# Mutating a nanobody against a Parcubacteria carbohydrate-binding protein

The target was a carbohydrate-binding protein from the Parcubacteria group, or possibly one domain of it. Its binding site combined hydrophobic strand residues with loops rich in charged side chains.

Target: MYSRGRVDKPIGKRGFLCGAFLPENNPLYTKKVEVVWIKLDSKMSWERHFHKEVDEITIVIKGSLEEEIEGDVLKLKPGDFVLVKSGSVTHTKKAKDGTVLIVIKAPSIPTDKYLC

Starting nanobody: QVQLVESGGGSVQAGGSLRLSCAASGRTSSLVIVAWFRQAPGKERENVAVIDYDIDVTYYAESVKGRFTISRDNAKNTVYLQMNSLKPEDTAVYYCAAVSDDGYSGGFGFRYDYWGQGTQVTVSS

The predicted pose of the binder on its target:
């Protein structure tokens, strides 16, 4: 069994490609991994948060991203990635208009996000 | 245009409960996120609870998880914050805020364009 699609035609109003937040009868449903394709603008605000069980990889495809992780501010450009393991606090500080990211969370646990 | 009006604030003894309401009016069908924020005197405003309509998920600040519950009534265009086991540290002005579909980026970034005026919650020891 397989599924295919395009990253620029997201499910609903999100850029989700797969994960456990989908209905269980959706062919893109899986608990093993959550993958999101995201386009940002510079006027958005972002939530400071951590996960208790989920590891998160952020990959910059286009644009630029400033991310604070454990007090360090990282300036990420296309081709850069960062792995944030569970327990570490992360906070996106700003993004250039039209920035495109791929974000991967493993496992996919929609309720495993804690605001701080 | 969306307008948000909070209600249900007041004074309560520690250990008590309150339920806040956020009534939305106007173009409410465009809303995809509703959240509760709070601000104590001399402190920065903090996000305490979020309901994401697009994926039907809620999440909370760690300090309130297990005590606070965000929920919605679509028929009344109203979001609630049920606050149980209240502590003096929960004393703050509580604001509801909303994101419309043009301010939403896949759960990663939110633009809260609409804010209520706030409702005071006071928890005495």
């Amino acid at each position: 069994m397989y599924s295919r699609g395009r990253v620029d035609k997201p499910i609903g109003k999100r850029g989700f490609l797969c994960g456990a937040f989908l209905p269980e009868n959706n062919p893109l449903y899986t608990k093993k991994v959550e993958v999101v394709w995201i386009k940002l603008d510079s006027k958005m605000s972002w939530e400071r948060h951590f996960h208790k069980e989920v590891d998160e990889i952020t990959i910059v495809i286009k644009g630029s991203l400033e991310e604070e992780i454990e007090g360090d501010v990282l300036k990420l450009k296309p081709g850069d990635f960062v792995l944030v393991k569970s327990g570490s606090v992360t906070h996106t500080k700003k993004a250039k208009d039209g920035t495109v990211l791929i974000v991967i969370k493993a496992p996919s646990i929609p309720t495993d996000k804690y605001l701080c | 245009q969306v307008q948000l009006v909070e209600s249900g604030g007041g004074s309560v003894q520690a250990g008590g409960s309150l339920r806040l309401s956020c009534a939305a009016s106007g173009r409410t069908s465009s809303l995809v996120i509703v959240a509760w924020f709070r601000q104590a005197p001399g402190k920065e405003r903090e996000n305490v609870a979020v309901i994401d309509y697009d994926i039907d998920v809620t999440y909370y600040a760690e300090s309130v998880k297990g005590r606070f519950t965000i929920s919605r009534d679509n028929a009344k265009n109203t979001v609630y914050l049920q606050m149980n086991s209240l502590k003096p540290e929960d004393t703050a002005v509580y604001y509801c805020a909303a994101v419309s579909d043009d301010g939403y980026s896949g759960g990663f970034g939110f633009r809260y364009d609409y804010w209520g005026q706030g409702t005071q919650v006071t928890v005495s020891s």

Numbering is sequential along each chain and follows no antibody scheme. All structures and binding effects described here came from computation, not experiment.

Initially, the nanobody's CDR2 lay against target Arg14, Phe16 and Phe21, CDR3 reached the strands around target Ile38, and the framework met target Tyr114 and Leu115. Each design was built on and compared with the best so far, called the incumbent. Mutations always refer to the nanobody.

## D52N + G103V

After D52N + G103V, predicted affinity was lower. Asp52 had formed a salt bridge with target Arg14, while Gly103 had only grazed target Met44. No reliable pose emerged, so the lost charge and the stiffened CDR3 both remained possible causes.

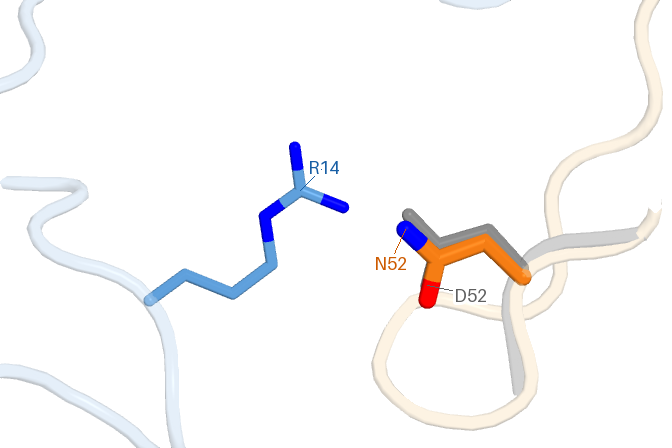
D52N overlaid on the incumbent's pose near target Arg14, with the old side chain gray, the new one orange and target residues blue. These views use one predicted model apiece and draw its polar contacts as dashes; the text counts only contacts that most of the models share.

## D101T + F108L

The D101T + F108L design's predicted engagement remained about steady. Thr101 gave up the salt bridge to target Lys13. Phe108 had occupied a hydrophobic patch of target Ile38, Leu40, Trp46, Thr92, Leu101 and Val103; the smaller leucine packed only on Ile38, adding a backbone hydrogen bond to Trp46. These losses were apparently affordable, but the incumbent stayed.

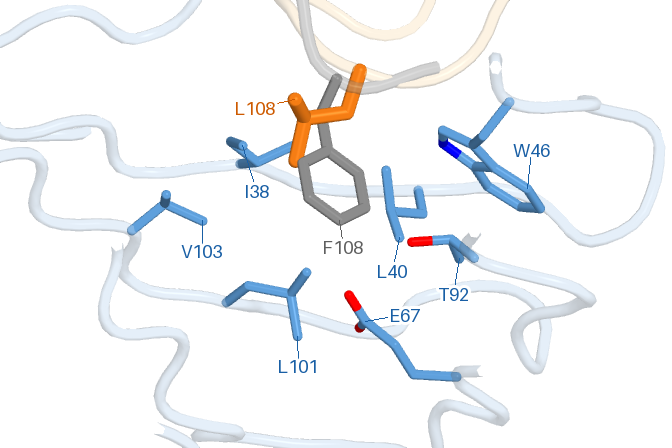
F108L among target Ile38, Leu40, Trp46, Thr92, Leu101 and Val103.

## D101P + Y112L

With D101P + Y112L, predicted binding went down, and the pose was uncertain. Tyr112 had scarcely touched target Ser45 and Glu47. Since the previous design had tolerated losing Asp101's salt bridge, proline's rigidity or the loss of Tyr112's ring may have disturbed CDR3.

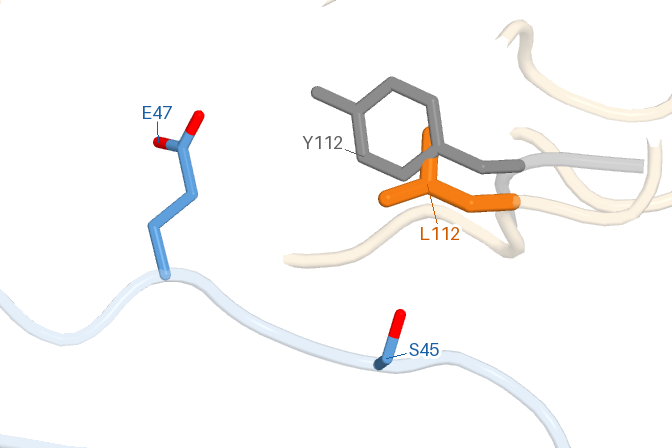
Y112L beside target Ser45 and Glu47.

## D54N + F110S

D54N + F110S made the nanobody bind worse in the model, with no dependable pose. Asp54 had hydrogen-bonded to the backbone of target Lys13 and Arg14. Phe110 had bonded through its backbone to target Ser45 and packed on Glu47. Either Asp54's charge or Phe110's bulk could have mattered.

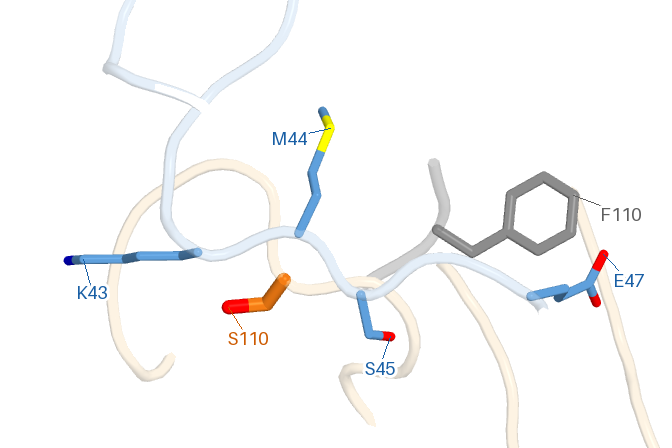
F110S overlaid on the incumbent's pose near target Lys43, Met44, Ser45 and Glu47.

## D52S + G109V

Relative to the incumbent, D52S + G109V lowered predicted affinity, and the complex could not be placed reliably. Gly109 had sat loosely beside target Met44, Ser45 and Trp46. Serine, like asparagine, lacked the charge to pair with target Arg14, making Asp52's removal a recurring suspect.

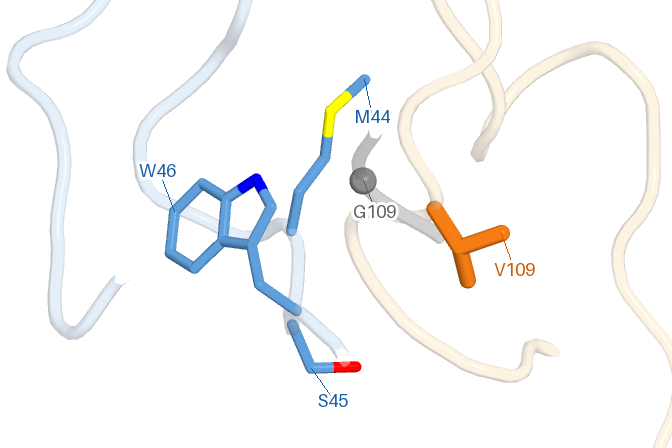
G109V overlaid on the incumbent's pose near target Met44, Ser45 and Trp46.

## I55Y + G109V

After I55Y + G109V, predicted affinity was about the same, and the incumbent remained. Tyr55 kept isoleucine's packing on target Arg14, Phe16 and Phe21 and added packing and a hydrogen bond at Lys13. Nanobody Asp54 gained salt bridges while Asp101 lost its own. Val109 made little contact, and its tolerance here suggested that D52S had caused the preceding decline.

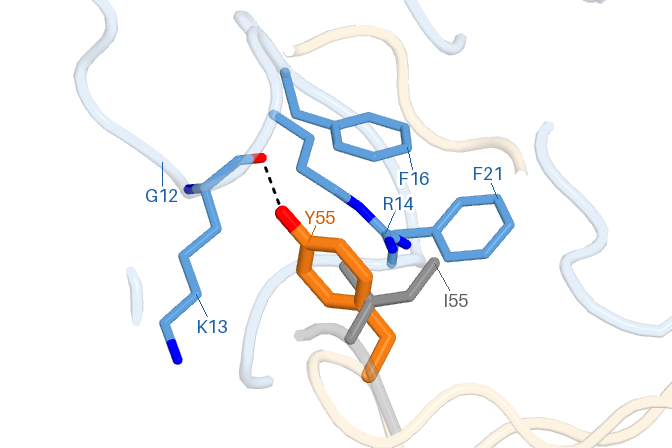
I55Y beside target Lys13, Arg14, Phe16 and Phe21.

## F108Y + G109F

The F108Y + G109F design's predicted engagement strengthened, and it became the incumbent. Phe109 took over much of Phe108's former patch, packing on target Ile38, Leu40, Trp46, Thr92 and Leu101. Tyr108 shifted toward target Val36 and Lys105, and hydrogen-bonded to Glu34. Two rings covered more hydrophobic surface, with tyrosine's hydroxyl suiting the polar rim, which plausibly explained their joint gain. Nanobody Asp54 also gained a salt bridge to target Arg14.

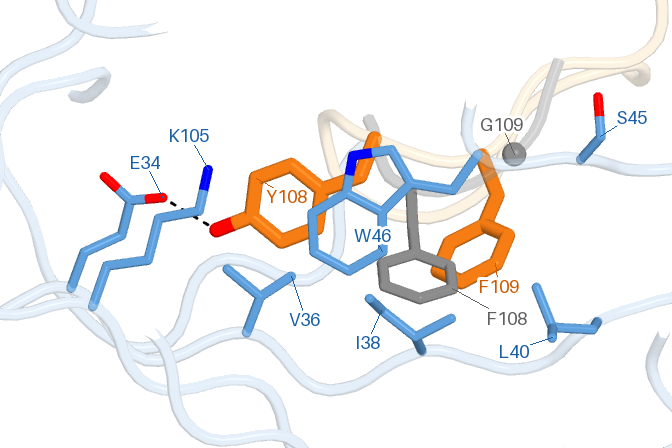
F108Y + G109F against target Glu34, Val36, Ile38, Leu40, Trp46 and Lys105.

## G103R + G107Y

With G103R + G107Y, predicted binding fell sharply and no credible pose was found. Gly103 had brushed target Met44, and Gly107 target Arg14 and Phe16. Glycines with few contacts can still permit tight turns, so the bulky replacements may have distorted or crowded the loop.

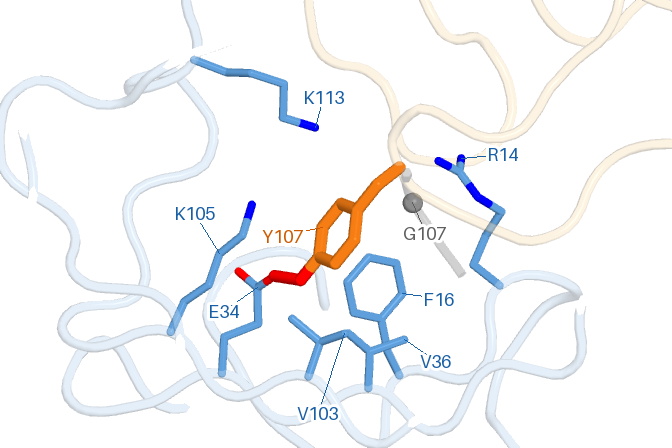
G107Y near target Arg14, Phe16, Glu34, Val36 and Lys105.

## S105A + F109G

S105A + F109G left modelled binding essentially unchanged, and neither mutation was kept. Ala105 traded serine's hydrogen bond to the backbone of target Lys39 for packing on Met44. Gly109 surrendered the ring's packing, and nanobody Tyr108 lost its bond to target Glu34. Alanine's packing, or new contacts from nanobody Ile55 and Tyr59, may have compensated; Phe109 was not indispensable here.

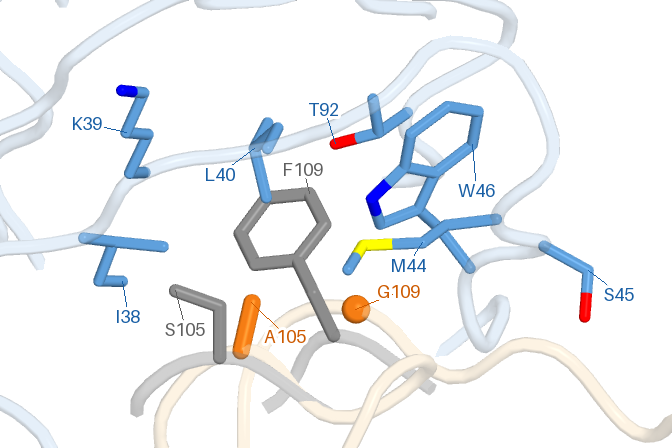
S105A + F109G near target Ile38, Lys39, Leu40, Met44 and Trp46.

## Y59E + S105D

Against the incumbent, Y59E + S105D greatly lowered predicted affinity. Glu59 retained tyrosine's contacts with target Lys113 and Leu115 and even formed a salt bridge with Lys113. Asp105 lost the hydrogen bond to target Lys39, and the nanobody's bonding to target Arg14 rearranged. The contacts did not explain so large a drop, though stripping water from two new carboxylates could have been costly.

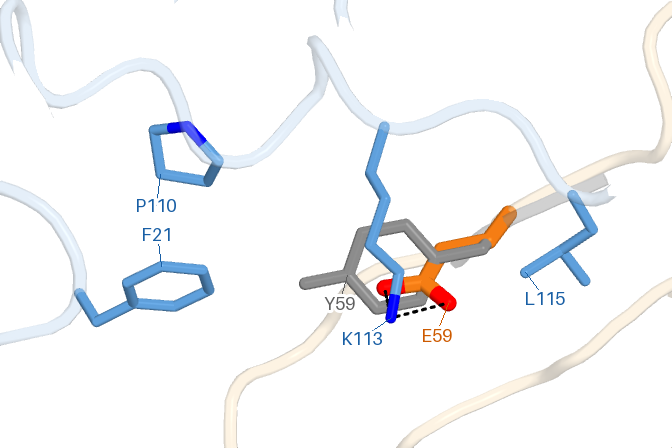
Y59E near target Phe21, Pro110, Lys113 and Leu115.

## D54G + F110L

After D54G + F110L, predicted affinity was lower. Gly54 lost both packing and the salt bridge with target Arg14, and nanobody Gly106 lost its hydrogen bond to that arginine. Leu110 preserved the backbone bond to target Ser45. The contacts pointed toward position 54, although both designs lacking Asp54 had also lacked Phe110.

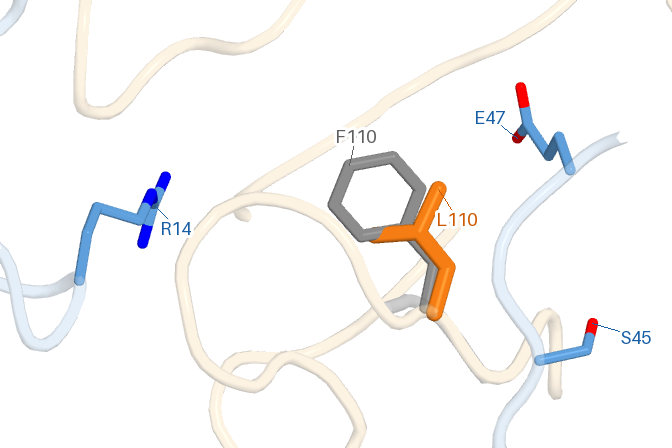
F110L with target Arg14, Ser45 and Glu47.

## G107D + F109N

The G107D + F109N design's predicted engagement faded greatly, leaving no trustworthy pose. Asparagine put a polar amide where Phe109 had met hydrophobic target residues such as Leu40 and Trp46. Because glycine had been tolerated at 109, losing the ring alone seemed insufficient; the new polarity or the replacement of Gly107 was likelier to matter.

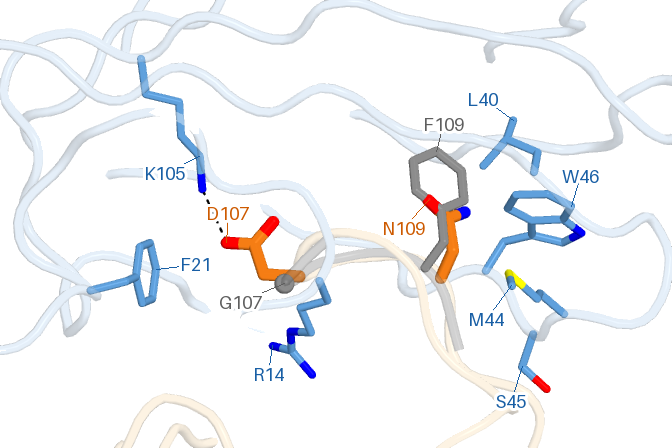
G107D + F109N near target Arg14, Leu40, Met44, Trp46 and Lys105.

## F109A + R111D

With F109A + R111D, predicted binding dropped steeply and the pose was unresolved. Alanine removed Phe109's ring, while Arg111 had formed a salt bridge with target Asp41 and packed on Lys43 and Met44. Given the earlier tolerance of small residues at 109, repulsion between the two aspartates was the more plausible cause.

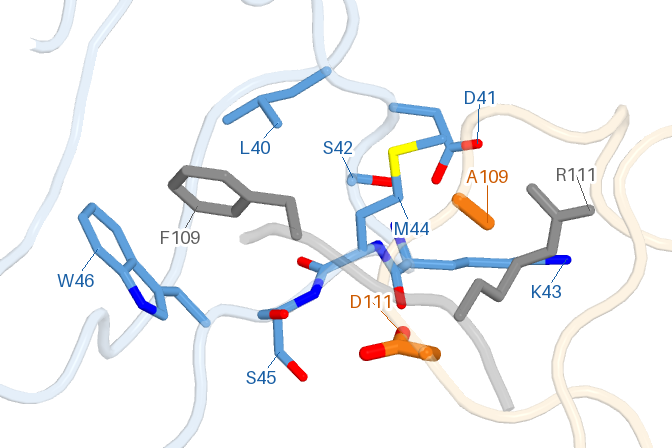
F109A + R111D overlaid on the incumbent's pose near target Leu40, Asp41, Lys43, Met44 and Trp46.

## V57I + Y59L

V57I + Y59L made the nanobody a weaker predicted binder. Despite being larger, Ile57 only skimmed target Phe21, on which valine had packed. Leu59 kept contact with target Lys113 but lost Leu115, and nanobody Ile55 and Gly106 lost contacts with target Arg14. The original pair apparently fitted this surface more closely.

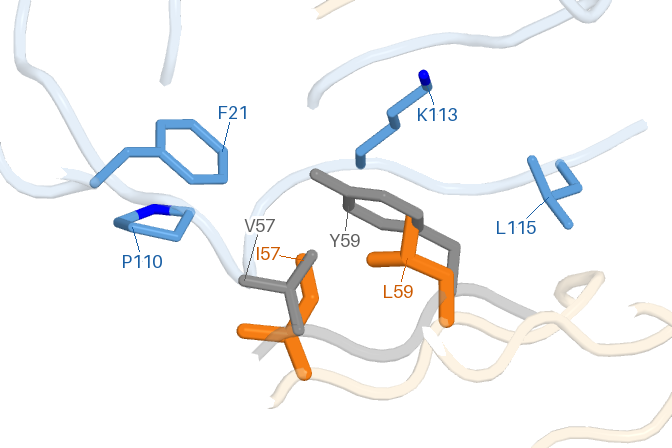
V57I + Y59L near target Phe21, Pro110, Lys113 and Leu115.

## I55L + S105A

Relative to the incumbent, I55L + S105A greatly raised predicted affinity, and both mutations were kept. Ile55 had packed on target Arg14 and Phe21; leucine, branching farther from the backbone, also reached Lys13 and Phe16. Ala105 gave up the hydrogen bond to target Lys39 and made only light contacts. Nanobody Asp54 gained a backbone bond to target Lys13, and Tyr108 reached target Phe16. Closer packing may have helped, but neither mutation was tested alone, and Tyr55 had earlier made similar contacts without a gain.

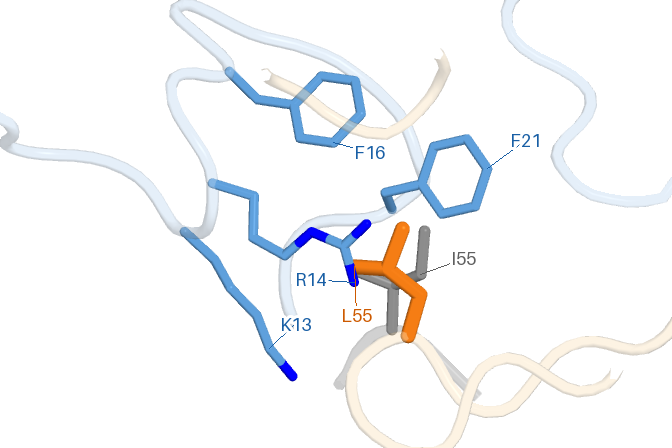
I55L against target Lys13, Arg14, Phe16 and Phe21.

## The resulting nanobody

The best design carried I55L + S105A + F108Y + G109F. Its predicted binding far exceeded that of the starting nanobody, and its interface was modelled with confidence.

Final sequence: QVQLVESGGGSVQAGGSLRLSCAASGRTSSLVIVAWFRQAPGKERENVAVIDYDLDVTYYAESVKGRFTISRDNAKNTVYLQMNSLKPEDTAVYYCAAVSDDGYAGGYFFRYDYWGQGTQVTVSS

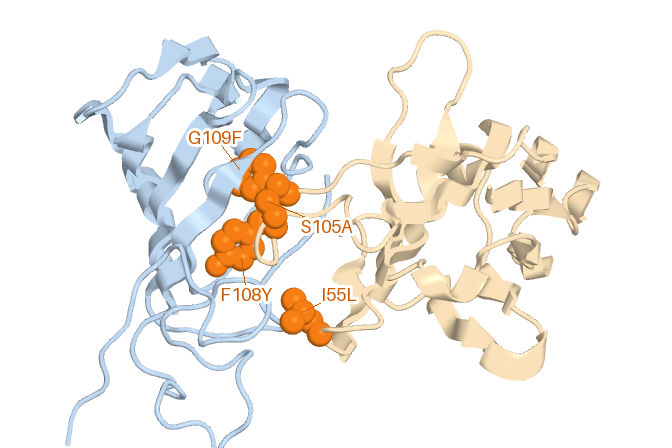
The whole complex, with the target pale blue, the nanobody pale orange and side chains differing from the start as orange spheres.

## What the target asks of a binder

The predictions favored acidic Asp52 and Asp54 around target Arg14, with Leu55 and Val57 covering the neighboring hydrophobic surface. In CDR3 they favored Tyr108 and Phe109 together over the strands and target Trp46, a small uncharged residue at 105, and positively charged Arg111 opposite target Asp41. Phe110 supplied a backbone bond to target Ser45, while Tyr59, Tyr60 and Glu62 held target Leu115, with Glu62 also pairing with target Lys52.

Designs fared worse in prediction when they neutralized position 52 or 54, replaced Gly103, Gly107 or Tyr59, or introduced proline at 101, asparagine at 109 or aspartate at 105 or 111. Because mutations always came in pairs, these cautions apply most firmly to the combinations tried.